Nanobody variants against a CoA-transferase from Gammaproteobacteria

The surface that this nanobody covers on its target, a CoA-transferase from Gammaproteobacteria, is made of largely hydrophobic strands and neighbouring loops that offer backbone groups and several charged side chains. All structures and outcomes here come from computational prediction, and none from a binding experiment.

Target sequence: MIRGGHVDLTVLGAFEVDVNGNIASWMIPGKMVKGMGGAMDLVAGAENIIVVMTHASKSGESKLLPNCTLPLTGVGCIKRVLTDLALLDIADGTFILRERAPGVSIEEIVTRTAGKLFVPG

Starting nanobody (VHH) sequence: QVQLVETGGGLVQPGGSLRLSCTASGFTFSNGMMHWVRQAPGKGLEWLSGIVDSTGHDFYADSVKGRFTISRDNAKNTLYLQMNSLQPDDTAVYFCAKNVWIIDYTGEFEWGQGTQVTVSS

Folding the sequences together gives this model.
Amino acid sequence: MIRGGHVDLTVLGAFEVDVNGNIASWMIPGKMVKGMGGAMDLVAGAENIIVVMTHASKSGESKLLPNCTLPLTGVGCIKRVLTDLALLDIADGTFILRERAPGVSIEEIVTRTAGKLFVPG
Amino acid sequence: QVQLVETGGGLVQPGGSLRLSCTASGFTFSNGMMHWVRQAPGKGLEWLSGIVDSTGHDFYADSVKGRFTISRDNAKNTLYLQMNSLQPDDTAVYFCAKNVWIIDYTGEFEWGQGTQVTVSS
């Protein structure tokens, strides 16, 4: 069965992702709470998820964290994050820098990434 | 109505090239990312490439890096994927997708209907 191969990919947005692959995407302070069942069911059923998000909030705070601060919509399920600055993997309690946008320095990526970051190299 | 329409698929021999187009209507490329994703027969979705609307920063999955090039023409609201050195395992339906940034959150993804690419002698 091809489904046993787990090649499905889900593209998700997020408010926060952390070094343990946790994601917060459904609760925003001061906004109406979306139904938890739908979002949690989607994340729980997916094996190949890419998260697309801005690297930092409008106020400049990192959204790539050591630990999510918002209630989680997924636990340990995120292995790849694409931001406006970088493509990152998540493994072994760390973000791993795979690609950076042209003209974006490693120092800027380090500064804007609050979670532990490994730069191969 | 927001709509994405892919064109340019077809039959090509191994080693050949194709250029896919994705024309957007009902919005402009301004504040988010555009993506190419494919689905091979009997497989799940595979993210291939993305481009940041505001900066033009482009990113690629390892499986296509060096062979595929994402680009856009904002005046024509058109996203492109130049595919070179095509092989039989590149056979798939190719979709374009977009997201927008809504404050510190990724908005809902919009998807096209897809275009078939077949690589065969």
């Amino acid at each position: 069965m091809i489904r046993g191969g787990h090649v499905d990919l889900t593209v998700l947005g997020a408010f926060e992702v952390d070094v343990n692959g946790n994601i917060a995407s459904w609760m925003i302070p001061g906004k109406m709470v979306k139904g938890m069942g739908g979002a949690m069911d989607l994340v729980a059923g997916a094996e190949n998820i890419i998260v697309v998000m801005t690297h930092a909030s409008k106020s400049g705070e990192s959204k790539l964290l050591p630990n999510c601060t918002l209630p989680l919509t997924g636990v340990g399920c995120i292995k790849r994050v694409l931001t406006d600055l970088a493509l990152l993997d998540i493994a072994d309690g760390t973000f791993i820098l795979r690609e950076r946008a042209p003209g974006v320095s490693i120092e800027e990526i380090v500064t804007r990434t609050a979670g532990k970051l490994f730069v191969p190299g | 109505q927001v709509q994405l329409v892919e064109t340019g698929g077809g039959l090509v021999q191994p080693g050949g090239s194709l250029r896919l187009s994705c024309t957007a209507s009902g919005f402009t490329f301004s504040n988010g990312m555009m993506h190419w994703v494919r689905q091979a027969p009997g497989k799940g979705l595979e993210w291939l490439s993305g481009i940041v609307d505001s900066t033009g920063h482009d990113f690629y999955a390892d499986s296509v890096k060096g062979r595929f090039t994402i680009s856009r023409d904002n005046a024509k609201n058109t996203l492109y994927l130049q595919m070179n050195s095509l092989q039989p395992d590149d056979t798939a339906v190719y979709f374009c997708a977009k997201n927008v940034w809504i404050i510190d959150y990724t908005g809902e993804f919009e998807w096209g209907q897809g275009t078939q690419v077949t690589v065969s002698s």

Residues are numbered sequentially along each chain, without an antibody numbering scheme. Mutations are always in the binder, and each mutant is compared with the parent sequence, meaning the best design up to that point.

1. Binder H57, in CDR2, hydrogen-bonds to the backbone of target D84 and P102 and rests against A101 and P102. What does H57->A do? Result: The mutant scores above the parent sequence, and A57 is carried forward. Alanine touches only target A101, while binder F59 gains contact with target R100. The smaller side chain may let CDR2 settle better, outweighing the lost hydrogen bonds.

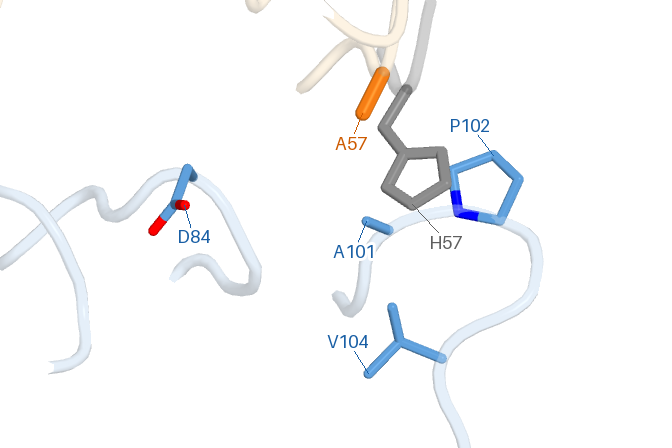
H57->A beside target D84, A101, P102 and V104, with the old side chain gray, the new one orange and target residues blue. These views use one predicted model apiece and draw its polar contacts as dashes; the text counts only contacts that most of the models share.

2. In CDR3, binder D104 touches target S57 and hydrogen-bonds with K58 and K63, while binder E108 has no steady partner. How do D104->T and E108->W fare together? Result: A much weaker binder is expected. The model cannot place it reliably, and either mutation could be responsible.

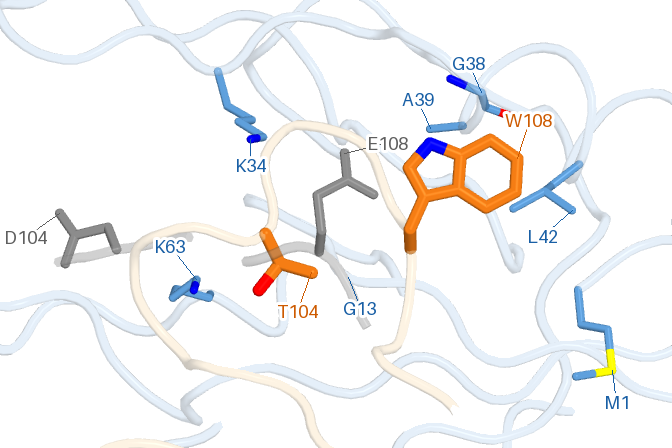
D104->T and E108->W laid onto the parent's pose, with target residues including M1, K34 and K63.

3. Binder N99, in CDR3, only grazes target V52. What follows from N99->R? Result: The mutant scores far below the parent sequence and has no dependable pose. A long, charged arginine is probably hard to accommodate beside this hydrophobic patch.

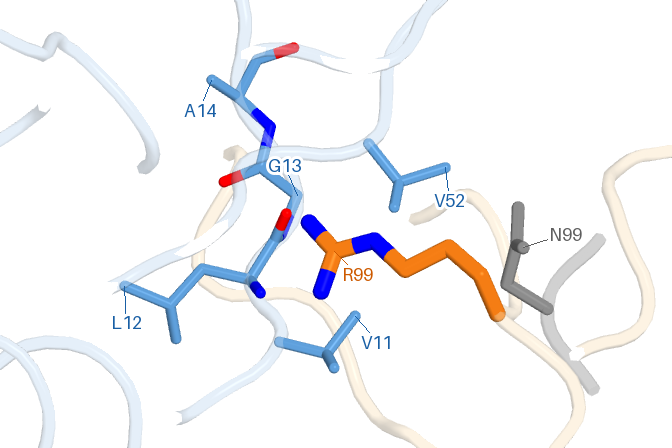
N99->R laid onto the parent's pose, near target V11, L12, G13, A14 and V52.

4. Binder V52, in CDR2, lies against target D84, and binder F109, in CDR3, covers target V11, L12 and V52. What is the effect of V52->L with F109->L? Result: This pair is expected to make a far weaker binder, whose position on the target is uncertain. Both mutations preserve hydrophobicity, which suggests that shape matters at one or both sites.

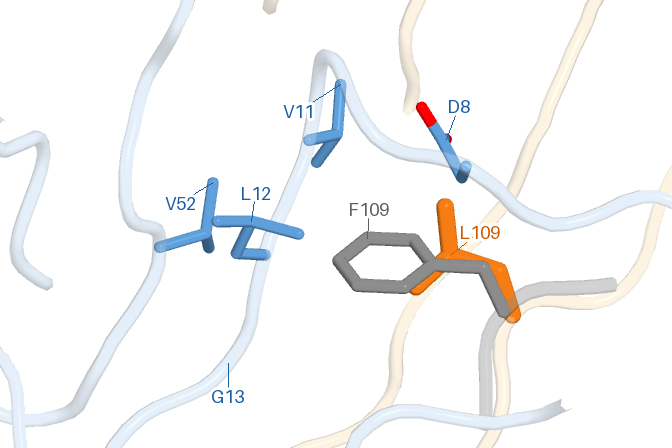
F109->L with target D8, V11, L12, G13 and V52.

5. Binder D58, in CDR2, makes marginal contact with target E99. Does D58->V matter? Result: The mutant is expected to be a stronger binder and becomes the parent sequence. Valine has the same marginal contact, so new packing does not explain the gain. Removing a negative charge near the target's glutamate may relieve repulsion.

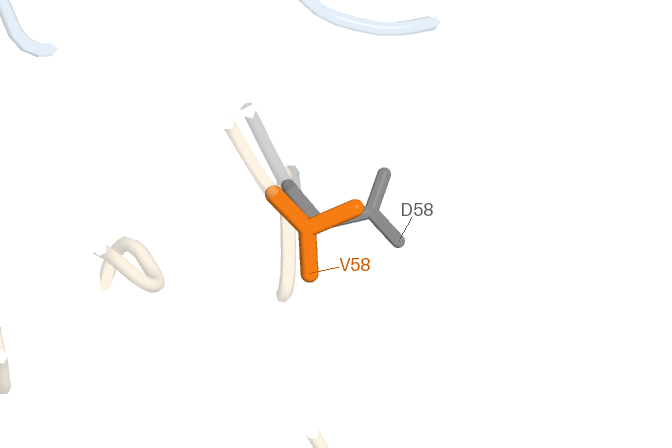
D58->V, with no target residue close enough to be drawn.

6. Binder V52 sits against D84 in a target loop. How does V52->I compare? Result: It scores far below the parent sequence, and no reliable complex emerges. Isoleucine is larger by just one methylene group, so the site seems to have little spare room, in keeping with mutant 4.

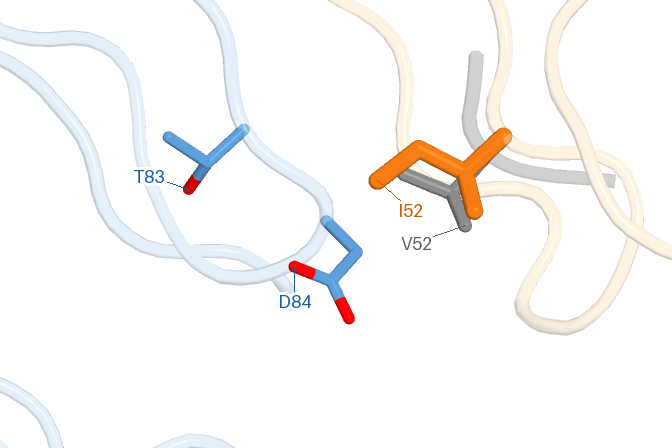
V52->I beside target T83 and D84.

7. In CDR3, binder W101 lies across target V52, M53 and T54, while binder I103 makes no lasting contact. What happens with W101->F and I103->D? Result: The mutant scores above the parent sequence, and both mutations are kept. F101 meets the same target residues and D103 forms a salt bridge with target K58, although binder W111 loses contact with target M1. The charge pair plausibly helps, but neither mutation is tested alone.

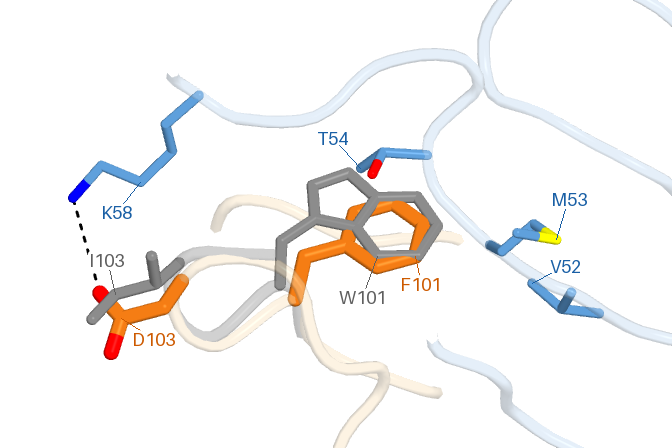
W101->F and I103->D with target V52, M53, T54 and K58.

8. Binder Y105, in CDR3, touches target F15 and S25, and binder F109 touches target V11, L12 and V52. Where does Y105->L with F109->W rank? Result: It scores far below the parent sequence. L105 retains target F15 but loses S25, and W109 retains target V11 and V52 but loses L12. Poorer packing at either site could account for the drop.

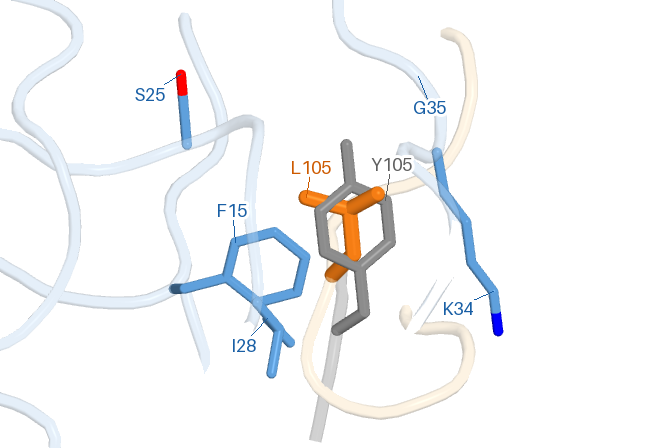
Y105->L with target F15, S25, I28, K34 and G35.

9. Binder F59, in CDR2, nestles among target L82, L85, A86, E99, R100 and A101, while binder N99 brushes target V52. What comes of F59->Y plus N99->A? Result: The prediction is for a much weaker binder, with no trustworthy placement. Burying a hydroxyl may be costly, or the asparagine may support CDR3; the two effects cannot be separated.

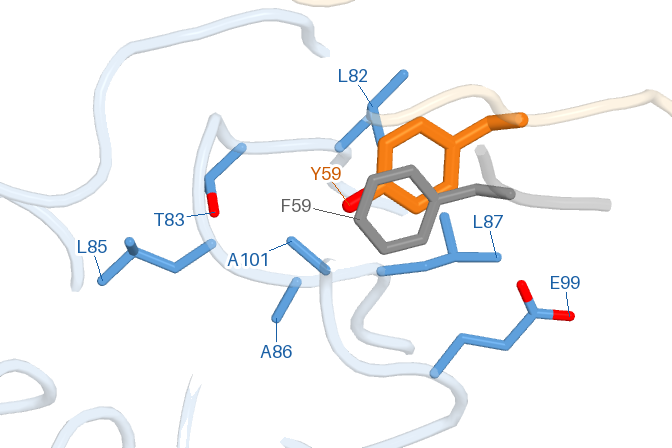
F59->Y among target residues including L82, L85, A86 and E99.

10. The ring of binder F59 contacts target E99 as well as L82, L85 and A86. How does F59->K turn out? Result: The mutant scores far below the parent sequence, and its pose is unresolved. Lysine could in principle pair with the glutamate, but it probably cannot replace a flat ring among nonpolar side chains.

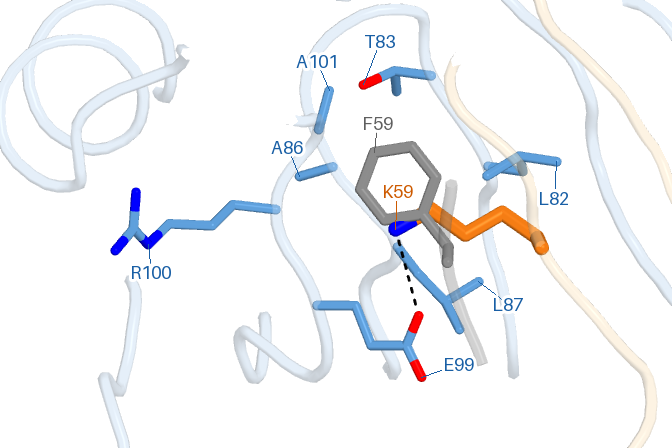
F59->K with target residues including L82, A86, E99 and R100.

11. Binder D104 touches target S57, hydrogen-bonds to the backbone of target K58 and uses its own backbone to bond with target K63. What does D104->S change? Result: A weaker binder is expected. Serine preserves the S57 and K63 contacts but loses the bond to K58. It is probably too short to make that bond, and it also gives up a negative charge near the target's lysines.

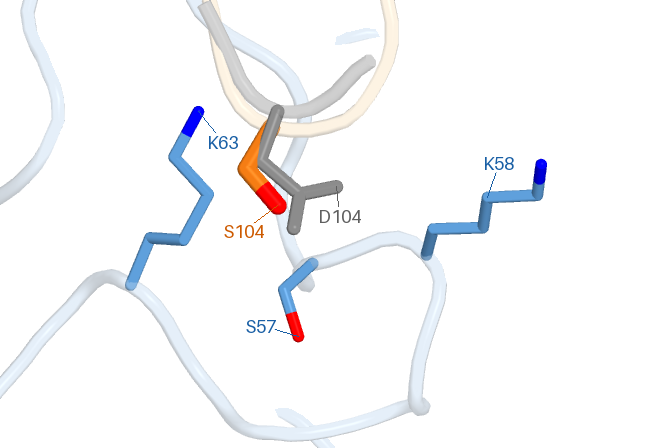
D104->S beside target S57, K58 and K63.

12. Binder N99 lightly touches target V52, and binder D104 engages target S57, K58 and K63. What if N99->D accompanies D104->T? Result: The pair scores far below the parent sequence, leaving the model unsure where the binder sits. A charge beside a hydrophobic strand and the loss of the aspartate at 104 are both possible causes.

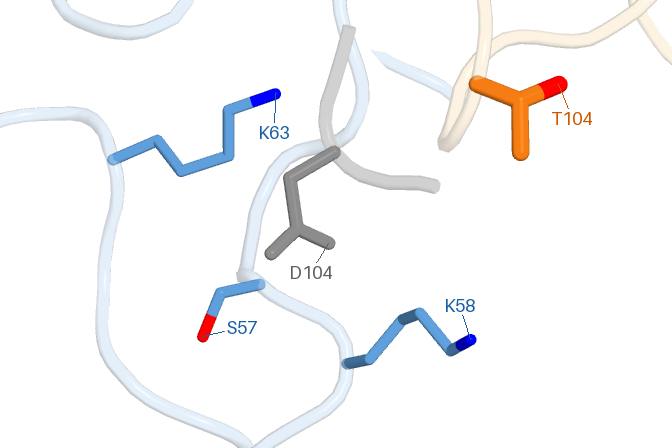
D104->T laid onto the parent's pose, with target S57, K58 and K63.

13. Binder T106, in CDR3, touches target G13 and hydrogen-bonds to the backbone of target V52, while binder F109 covers target V11, L12 and V52. How do T106->I and F109->I perform? Result: The mutant is expected to be a much weaker binder. I106 touches target G13 and V52 without the hydrogen bond, and I109 reaches only target V11. The pose shifts: binder V37 meets target T10, but binder W47 and F59 lose target L82 and L85, respectively. Loss of the hydroxyl, the ring or both may unseat the interface.

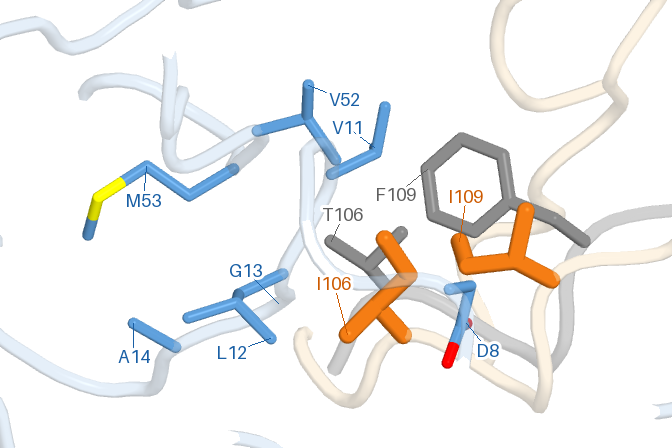
T106->I and F109->I with target residues including V11, L12, G13 and V52.

14. Binder V58 scarcely reaches target E99. What is the outcome of V58->T? Result: The mutant scores about level with the parent sequence, which keeps V58. Threonine makes the same faint contact. Both residues are uncharged and beta-branched, and either property might explain why they suit this position better than aspartate.

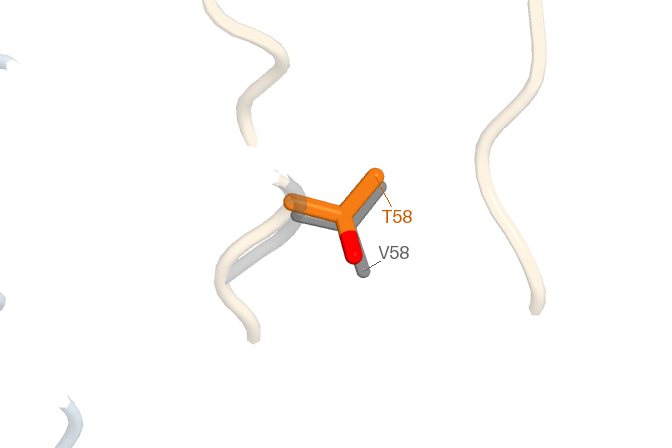
V58->T, with no target residue near enough to appear.

15. Binder F59 fills the site around target L82 and A86, and binder F101 rests on target V52, M53 and T54. What do F59->N and F101->Q do together? Result: They are expected to give a far weaker binder, for which no convincing pose is found. Polar amides probably replace the aromatic packing poorly, though each mutation's share is unknown.

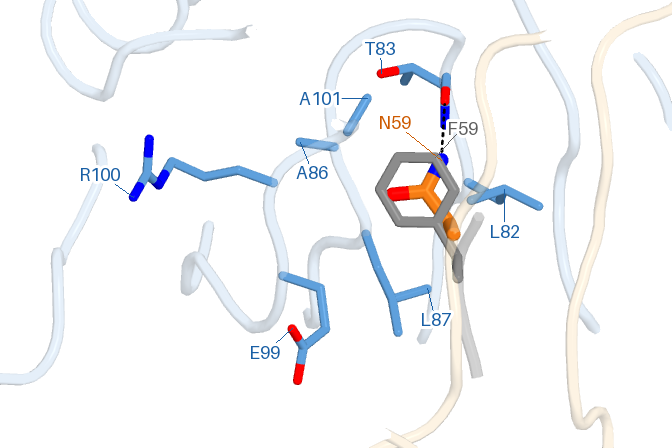
F59->N with target residues including L82, A86, E99 and A101.

16. Binder F59 is bordered by target L82, L85 and A86 and by the stretch from E99 to A101. How is F59->W received? Result: Tryptophan scores far below the parent's phenylalanine, and the complex cannot be modelled with confidence. Aromatic character alone seems insufficient, perhaps because the double ring is too bulky.

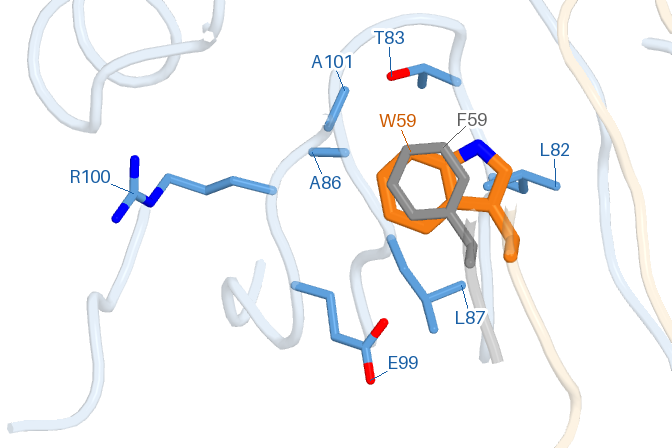
F59->W with target residues including L82, A86, R100 and A101.

17. Binder E108 has no persistent contact with the target. Does E108->V make a difference? Result: The mutant is expected to be a much weaker binder. V108 also lacks a steady partner, yet the pose shifts. Binder N99 gains packing against target V52, while binder W47 loses target L82, binder F59 loses target L85, and the salt bridge from binder D103 to target K58 breaks. Direct contacts at 108 do not explain this; the glutamate may act through loop shape or longer-range electrostatics.

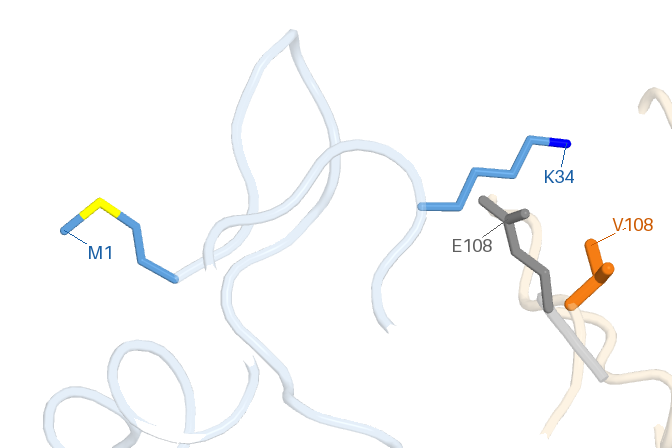
E108->V with target M1 and K34.

18. Binder F59 spans target L82, L85, A86, E99, R100 and A101. What happens with F59->L? Result: The mutant scores far below the parent sequence. Leucine touches only target L87, having lost all of the ring's partners. As with the other replacements here, the likely lesson is that the site needs the size and flatness of phenylalanine as well as its hydrophobicity.

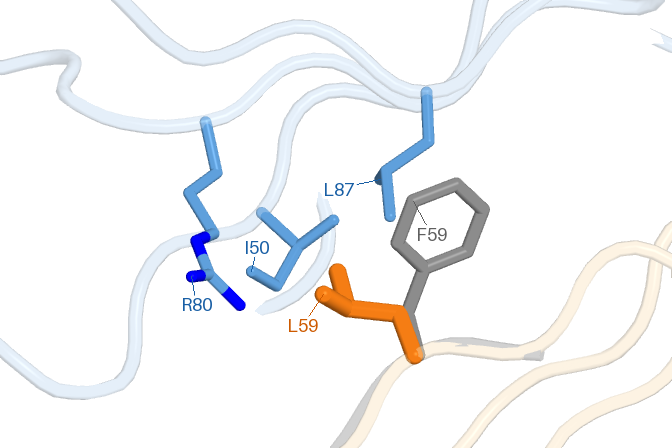
F59->L, with the parent binder laid onto the new pose, near target I50, R80 and L87.

The best design overall is mutant 7, which carries H57->A, D58->V, W101->F and I103->D. It scores far above the starting design, and its interface is predicted with moderate confidence.

Final sequence: QVQLVETGGGLVQPGGSLRLSCTASGFTFSNGMMHWVRQAPGKGLEWLSGIVDSTGAVFYADSVKGRFTISRDNAKNTLYLQMNSLQPDDTAVYFCAKNVFIDDYTGEFEWGQGTQVTVSS

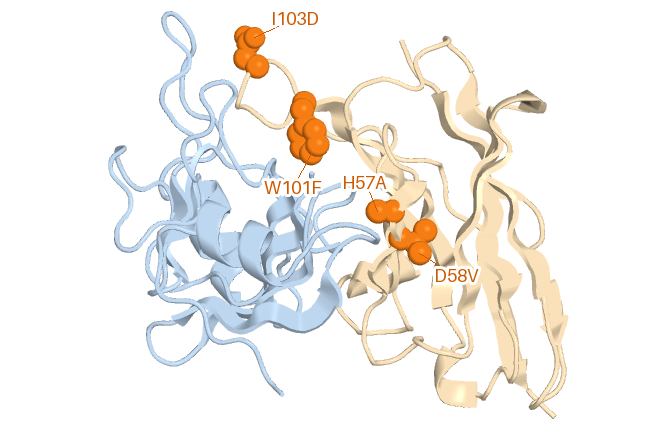
The whole final complex, with the target pale blue, the binder pale orange and the side chains that differ from the start as orange spheres.

Against this target, the predictions favor closely fitted hydrophobic side chains supported by polar contacts. In the binder's CDR2, that means phenylalanine at 59 for the site around target L82, valine at 52, a small alanine at 57, and uncharged valine or threonine at 58. Binder M33, H35, L45, W47 and W111 add packing, and binder K65 pairs with target E99, though none of these is varied.

In CDR3, the favored design sets F101 against target V52 to T54, and acidic D103 and D104 against the target loop bearing K58. It also keeps binder N99, Y105, T106 and F109, although the evidence for the last three comes only from double mutants.

The predictions argue against lysine, leucine or tryptophan at binder position 59, extra bulk at 52, arginine at 99 and shortening the aspartate at 104. They also favor keeping binder E108, which shows that a residue without a steady target contact is not necessarily free to change.